Substitutions in an antibody Fv against a DUF1902 protein

The target was a DUF1902 domain-containing protein from Methylococcaceae.

Target sequence (residues unprefixed): MATIFVIDVSVCEGVWTAECDELGLVTEAASYDELTKRAGAIAPELAELNHVDLDSDSIRLRFSHEQSFNRLAG

Starting Fv (heavy chain H: and light chain L:, each numbered sequentially): VH: QVQLKESGPGLVAPSQSLSITCTVSGFSLTDYHVHWVRQPPGKGLEWLGVIQVLGTTNYNSALMSRVSISKDNSKSQVFLKMKSLQTDDTAMYYCARGPDYYSAFYYLMDYWGQGTSVTVSS VL: QAVVTQESALTTSPGETVTLTCRSSTGAVTNGHFANWVQEKPDHLFTGLIGGTSKRFPGVPARFSGSLIGDKAALTITGAQTEDEAIYFCALAHKRRVVFGGGTKLTVL

Modelled complex:
Amino acid sequence: MATIFVIDVSVCEGVWTAECDELGLVTEAASYDELTKRAGAIAPELAELNHVDLDSDSIRLRFSHEQSFNRLAG
Amino acid sequence: QVQLKESGPGLVAPSQSLSITCTVSGFSLTDYHVHWVRQPPGKGLEWLGVIQVLGTTNYNSALMSRVSISKDNSKSQVFLKMKSLQTDDTAMYYCARGPDYYSAFYYLMDYWGQGTSVTVSS
Amino acid sequence: QAVVTQESALTTSPGETVTLTCRSSTGAVTNGHFANWVQEKPDHLFTGLIGGTSKRFPGVPARFSGSLIGDKAALTITGAQTEDEAIYFCALAHKRRVVFGGGTKLTVL
């Protein structure tokens, strides 16, 4: 059974930020791809530190980022 | 040898702006985050905010409309700016080294500067 | 809106074990609050001791240890020394922000 952690993603002036309050995760990167790799590298350690009951094979990260596409839609 | 040193104006009139510079040595601002903290006289510590390696900032929510943190990596300097000062902004102001860029432990503060005293008085 | 609470003062003697605690108004302290412990000595000399609940920084004496005890973060000094007389602040991370406690003045008599 996978435990899903929602990672809030934002970008400002070319810098991507990932945040997850449940994990205490905060990191940044120069691209979205790098950001997801960094979050994936540190999330298991953070989950273990927070004593979240885990099957370590079953951590899943959901990256949530909203962008306006209103110009294209409309 | 890791060192941080704050330099500020000392005395500031009410309603004016504050600028403090933190000069670092023994590590690079391209490798480590930096925090700002203050301590009013006879009181505890208050976190002001942090600037991350790539420039992302996070601020104390009570102060975020008045506080700005920036840096110049090539000069090894981090800047704290604060506007609309009042007498209760009188404090010692410190910068502290945060974790390295790759650390999972975002909120560490291991090395502290000596602090700079700022008095807000007419 | 979190408030972090510490004992205002504690007294111990050389050689004794003393534990300082750090409580959050938002609930139990977990490792995800990344408890930091900072020592303040005279002339505004601040030194980080422990971060991430239990990770002692390089050069910090082994008598300092950090842990979670019940719903609180704790700093334990095993075999207190007279030089440990200082003010100790804890800091907890909450929603990308850091909140300091009011500090505990430790007296070693």

All structures and binding outcomes here were computed, not measured.

The first candidate, H:Thr56→Gly/H:Tyr106→Asp, had a negative predicted binding outlook. H:Thr56 in CDR-H2 had hydrogen-bonded to target strand residues Thr17 and Glu28, and H:Tyr106 in CDR-H3 had rested against Val26. The variant could not be placed reliably, but glycine lacks threonine's hydroxyl, and a charged aspartate probably suited valine poorly.

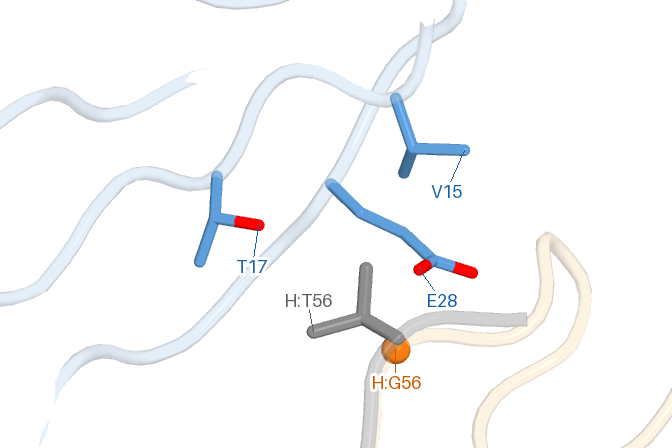
H:Thr56→Gly near Val15, Thr17 and Glu28, with the old residue gray, the new one orange and the target's residues blue. These views use one predicted model apiece and draw its polar contacts as dashes; only those that persist from model to model count as bonds in the text.

Between the starting design and H:Phe105→Tyr in CDR-H3, neither was clearly the better predicted binder. The ring kept its contact with helical Leu49 and added packing and a hydrogen bond to Glu45, perhaps only repaying the cost of displacing water.

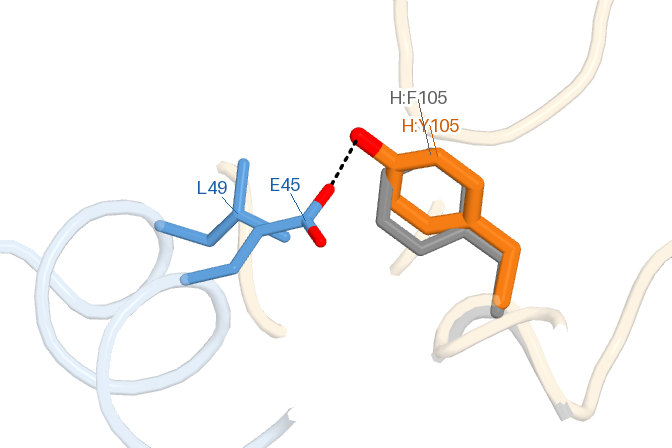
H:Phe105→Tyr beside Glu45 and Leu49.

Predicted affinity after H:Val53→Arg/L:Phe34→Tyr was reduced. H:Arg53 kept the backbone hydrogen bond to Glu28. In CDR-L1, L:Tyr34 bonded to the backbone of Leu23 and Gly24 but gave up packing against Leu46. Either that trade or the bulky arginine could have been responsible.

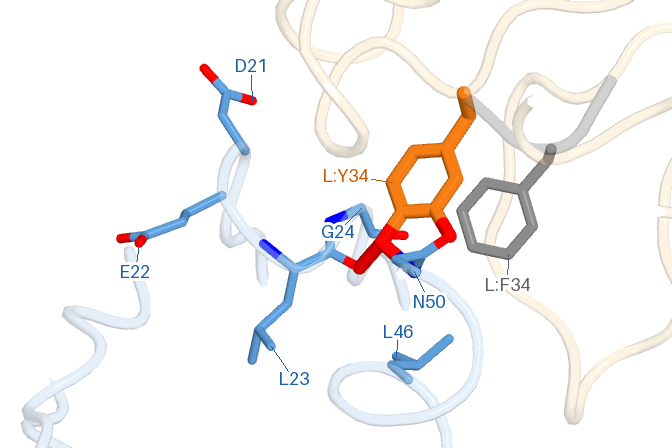
L:Phe34→Tyr near Leu23, Gly24 and Leu46.

The H:Gln52→Phe candidate was predicted to gain affinity and became the best design so far. This CDR-H2 glutamine had lain against Glu28 alone, whereas phenylalanine also reached Val26, and L:Arg96 gained contacts with Asp21 and Gly24. Covering a nonpolar strand residue with an aromatic ring plausibly explained the gain.

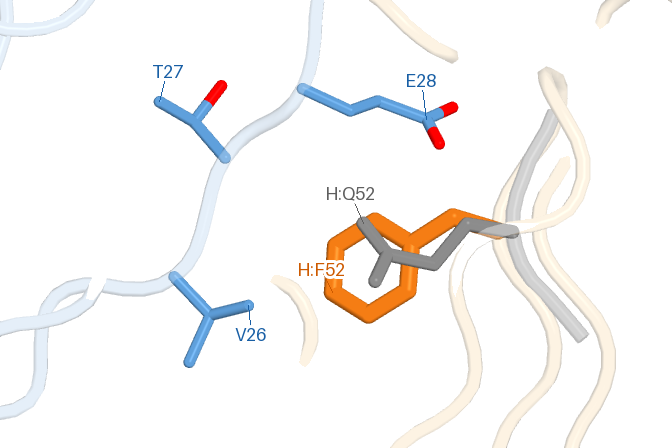
H:Gln52→Phe beside Val26, Thr27 and Glu28.

H:Thr56→His/H:Tyr102→Phe amounted to a predicted downgrade from that design. Histidine bonded to Thr17 and Glu19 and kept the backbone bond to Glu28, but lost threonine's side-chain bond and packing there. Both rings at H:102 only grazed Arg38, so the looser hold on Glu28 seemed the likelier cause.

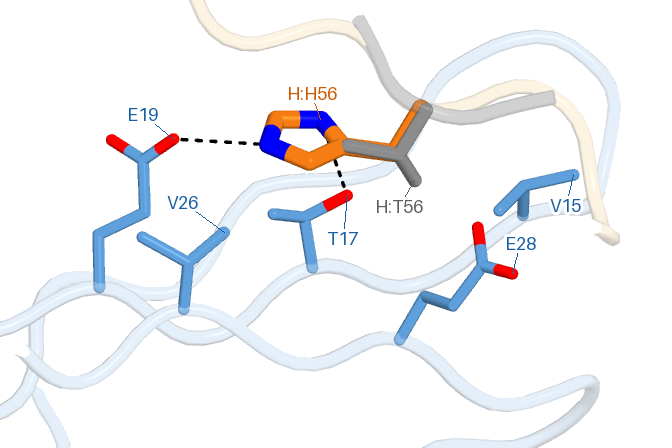
H:Thr56→His among Thr17, Glu19 and Glu28.

For H:His33→Asn/H:Phe105→Trp, the computed outlook was neutral. Asparagine in CDR-H1 lost a marginal contact with Glu28. Tryptophan exchanged packing along Glu45, Leu46 and Leu49 for a hydrogen bond to Glu45, so a donor aimed at that glutamate again brought no evident benefit.

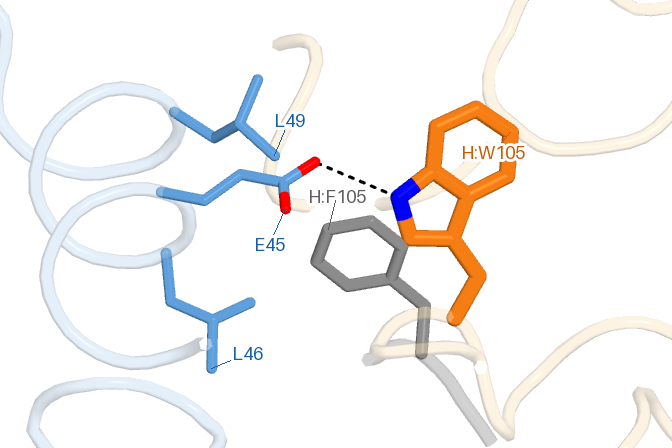
H:Phe105→Trp beside Glu45, Leu46 and Leu49.

Set against H:Gly55→Phe/L:Asn31→Asp/L:Gly32→Gln, the best design so far was much the better predicted binder. H:Phe55 hardly reached Glu28, like the glycine before it, and L:Asp31 stayed on Leu49. L:Gln32 replaced a backbone bond to Leu49 with packing there and a bond to Asn50. These contacts did not explain so large a loss, though replacing glycines can strain loops.

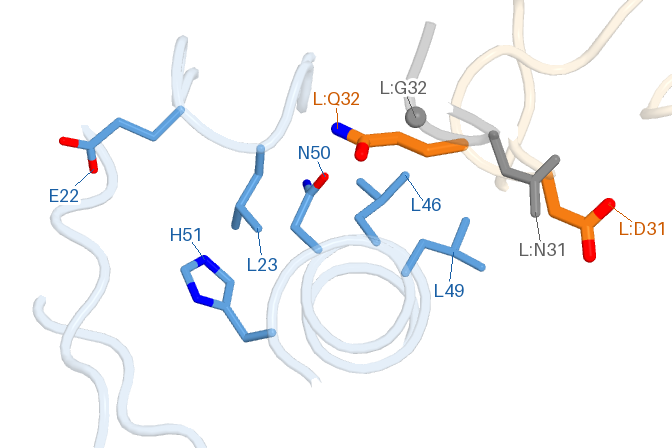
L:Gly32→Gln and L:Asn31→Asp near Leu49, Asn50 and His51.

Modelled affinity after H:Leu54→Phe/H:Phe105→Tyr/L:Phe34→Trp fell sharply. H:Phe54 added Ala30 to leucine's contacts, but nearby H:Thr56 lost Thr17 and H:Phe52 lost Glu28. H:Tyr105 retained only Leu49, and L:Trp34 traded Leu49 for Gly24. The larger side chains may have pushed CDR-H2 out of position, though none could be blamed alone.

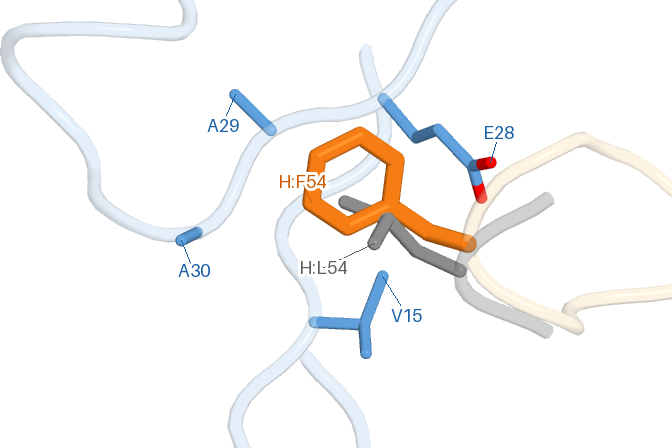
H:Leu54→Phe beside Val15, Glu28, Ala29 and Ala30.

The H:Gly55→Ala/L:Gly32→Tyr/L:Lys95→Gly candidate was predicted to lose affinity. L:Tyr32 spread over Glu22, Leu23 and Asn50, while H:Ala55 remained peripheral. Removing the CDR-L3 lysine left little contact with Asp21 and took a positive charge from an acidic patch. H:Thr56 also lost its packing and backbone bond with Glu28, and these costs apparently outweighed the tyrosine's new contacts.

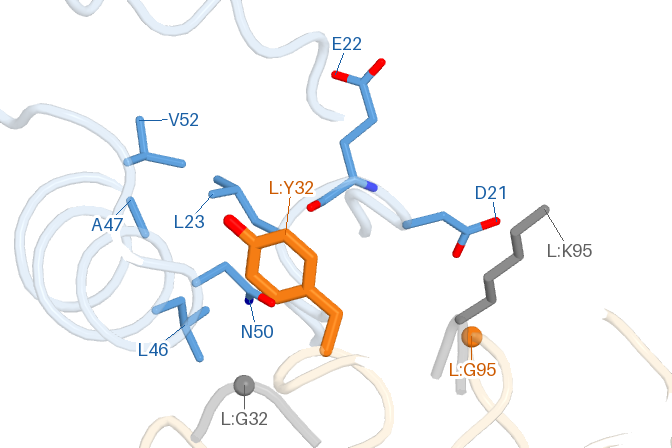
L:Gly32→Tyr and L:Lys95→Gly near Asp21, Glu22, Leu23 and Asn50.

H:Ala104→Pro/H:Tyr106→Phe/L:Phe34→Tyr could be thought of as neutral for predicted binding. H:Pro104 still met Ile42 and H:Phe106 still met Val26, suggesting that nonpolar surface sufficed at both sites. L:Tyr34 lost steady contact with Leu46 and Leu49, without an evident net penalty in this combination.

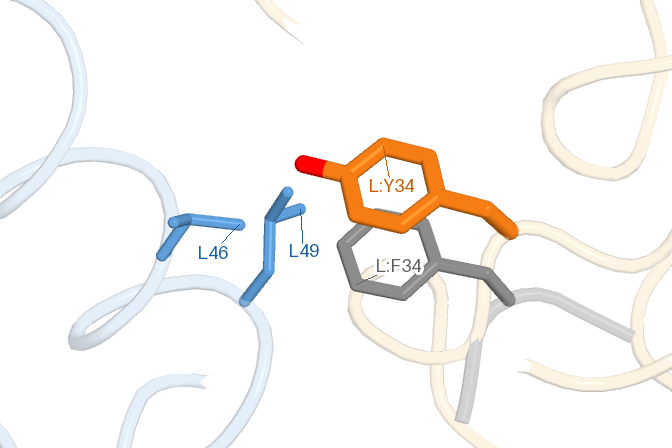
L:Phe34→Tyr near Leu46 and Leu49.

The predicted outlook for H:Leu54→Ile was strongly negative. Leucine had fitted against Val15, Glu28 and Ala29 while its backbone bonded to Glu28, and the variant yielded no trustworthy complex. Isoleucine is the same size but branches closer to the backbone, so this site probably depended on shape as well as hydrophobicity.

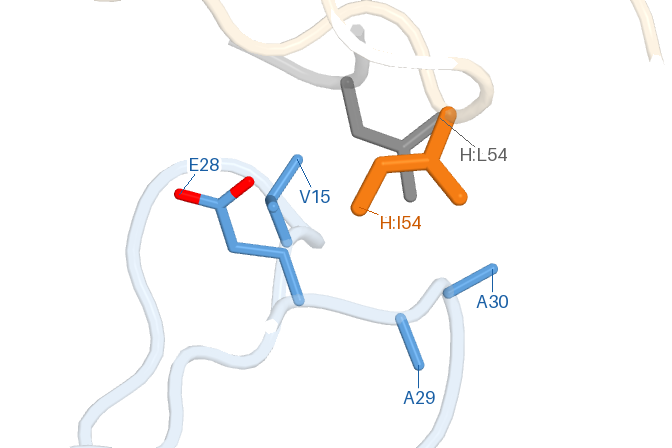
H:Leu54→Ile near Val15, Glu28 and Ala29.

Of H:Phe52→Val/H:Tyr106→Lys/L:Arg96→Ser and the best design so far, the latter was the better predicted binder by a wide margin. All three original residues had covered Val26, and L:Arg96 had formed salt bridges with Glu19 and Asp21. The variant's placement was uncertain, but it presumably sacrificed both nonpolar cover and charge pairing.

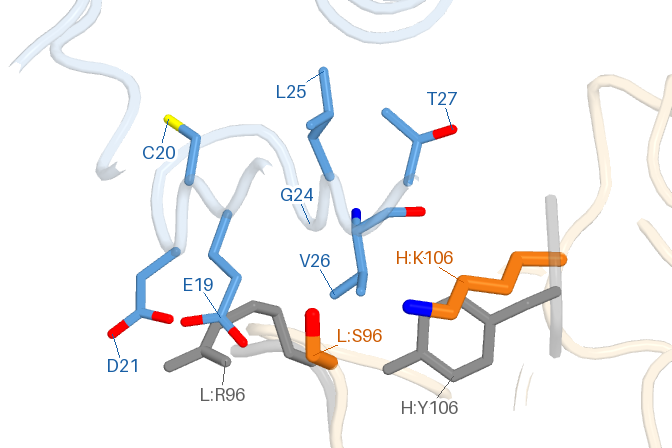
L:Arg96→Ser and H:Tyr106→Lys, overlaid on the earlier design's pose, near Glu19, Asp21 and Val26.

Computed affinity after H:Thr56→Asn/H:Tyr107→Ser/L:Asn31→Phe was lower. H:Asn56 touched Val15 instead of bonding to Thr17 and Glu28, and H:Ser107 lost tyrosine's bond to the Gly24 backbone. The bond from H:Leu54 to Glu28 and the salt bridge from L:Arg96 to Asp21 also disappeared. L:Phe31 added packing on Asn50, seemingly too little to compensate.

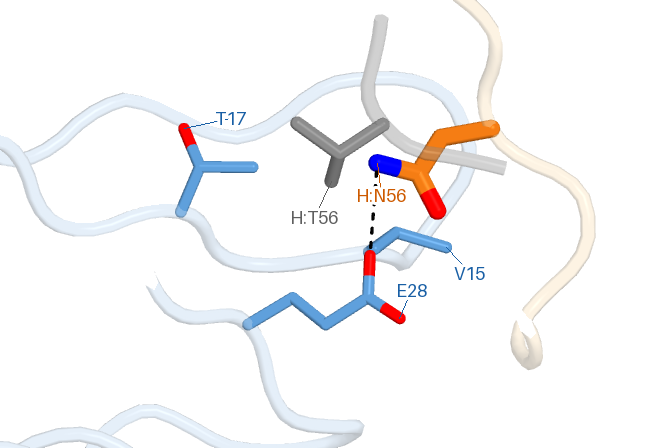
H:Thr56→Asn near Val15, Thr17 and Glu28.

The L:Asn31→Asp candidate was predicted to keep about the same affinity and was not carried forward. Both side chains, similar in shape, lay against Leu49. The earlier large loss involving this substitution therefore probably required one or both of the accompanying glycine replacements.

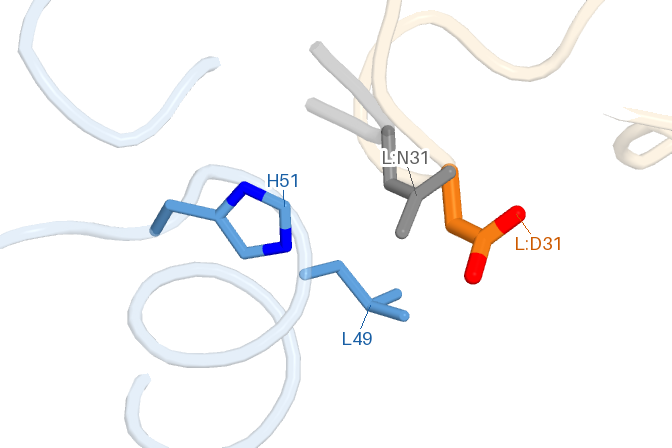
L:Asn31→Asp beside Leu49 and His51.

H:Asn58→Phe/L:Gly32→Ile counted as a predicted upgrade, and both substitutions joined H:Phe52 in the best design so far. H:Phe58 settled against Val26, which asparagine had only brushed. L:Ile32 exchanged glycine's backbone bond to Leu49 for packing on Leu23 and Gly24. H:Tyr107 lost its bond to Gly24 and L:Arg96 its salt bridge to Asp21, so added nonpolar contact at either or both sites likely outweighed those losses.

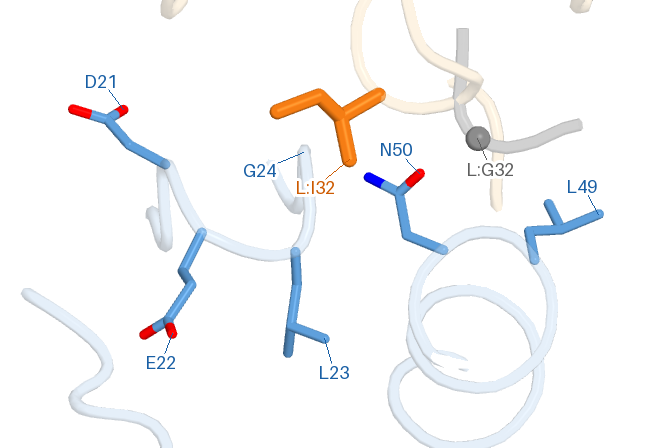
L:Gly32→Ile near Leu23, Gly24 and Leu49.

H:Val53→Ala/H:Tyr102→Met/L:Ile32→Val had a negative modelled outlook. H:Ala53 preserved the backbone bond to Glu28, H:Met102 only skimmed Arg38, and L:Val32 kept Leu23 and Gly24 while adding Asn50. The cost may have been indirect, since H:Tyr101 lost its packing and hydrogen bond with Glu28, and H:Leu54 lost Ala30.

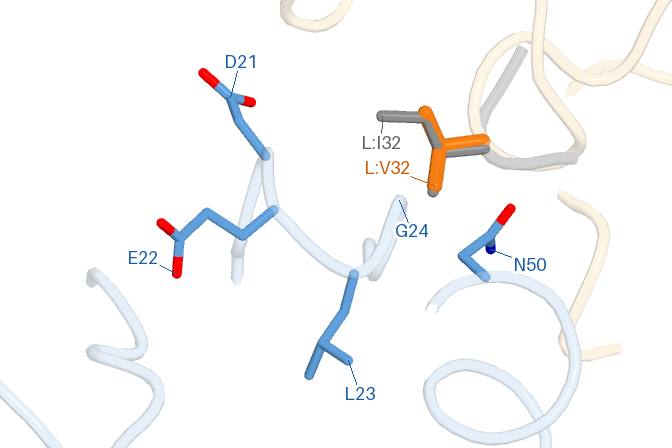
L:Ile32→Val beside Leu23, Gly24 and Asn50.

Between the best design so far and H:His33→Arg/H:Tyr106→Pro/L:His94→Tyr, the variant was the better predicted binder, and all three substitutions were kept. H:Pro106 maintained the contact with Val26, H:Arg33 grazed Val26 instead of Glu28, and neither residue at L:94 touched the target steadily. L:Lys95 gained a salt bridge with Asp21, while H:Tyr101 lost packing on Glu28. The direct contacts did not explain the gain, which might have come from loop shape or added positive charge.

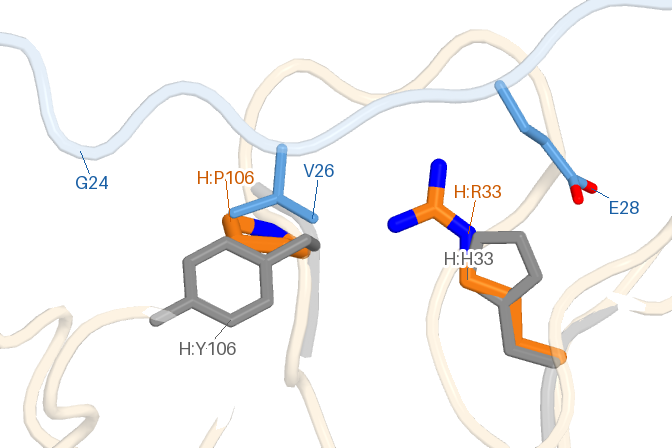
H:Tyr106→Pro and H:His33→Arg near Gly24, Val26 and Glu28.

The best design overall carried H:His33→Arg/H:Gln52→Phe/H:Asn58→Phe/H:Tyr106→Pro/L:Gly32→Ile/L:His94→Tyr. It was predicted to bind far better than the start, with a confidently modelled interface.

Final Fv: VH: QVQLKESGPGLVAPSQSLSITCTVSGFSLTDYRVHWVRQPPGKGLEWLGVIFVLGTTFYNSALMSRVSISKDNSKSQVFLKMKSLQTDDTAMYYCARGPDYYSAFPYLMDYWGQGTSVTVSS VL: QAVVTQESALTTSPGETVTLTCRSSTGAVTNIHFANWVQEKPDHLFTGLIGGTSKRFPGVPARFSGSLIGDKAALTITGAQTEDEAIYFCALAYKRRVVFGGGTKLTVL

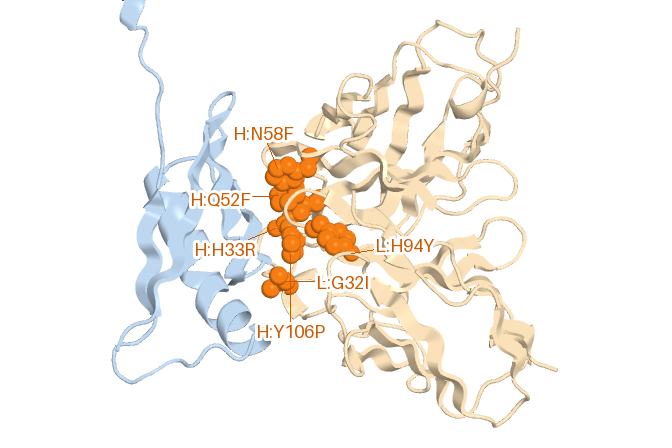
The whole final complex, with the target pale blue, the binder pale orange and the side chains that differ from the start as orange spheres.

The predictions favored a binder that held the strand around Glu28 through CDR-H2 backbone bonds, with leucine at H:54, the small hydroxyl-bearing threonine at H:56 and support from H:Tyr101. They favored nonpolar cover for Val26, from aromatic rings at H:52 and H:58 and a proline or aromatic ring at H:106. The preferred design also set L:Ile32 against Leu23 and Gly24, and met the Ile42, Leu46 and Leu49 helix face with nonpolar H:Ala104, H:Phe105 and L:Phe34. Positive side chains at L:95 and L:96 paired with Asp21 and Glu19.

The clearest substitution to avoid was isoleucine at H:54. On the weaker evidence of combined substitutions, the predictions also disfavored replacing H:Val53, H:Gly55 or H:Thr56, enlarging H:Leu54, putting a charge at H:106, or removing the CDR-L3 positive charges. Extra hydrogen bonds to Glu45 brought no predicted advantage.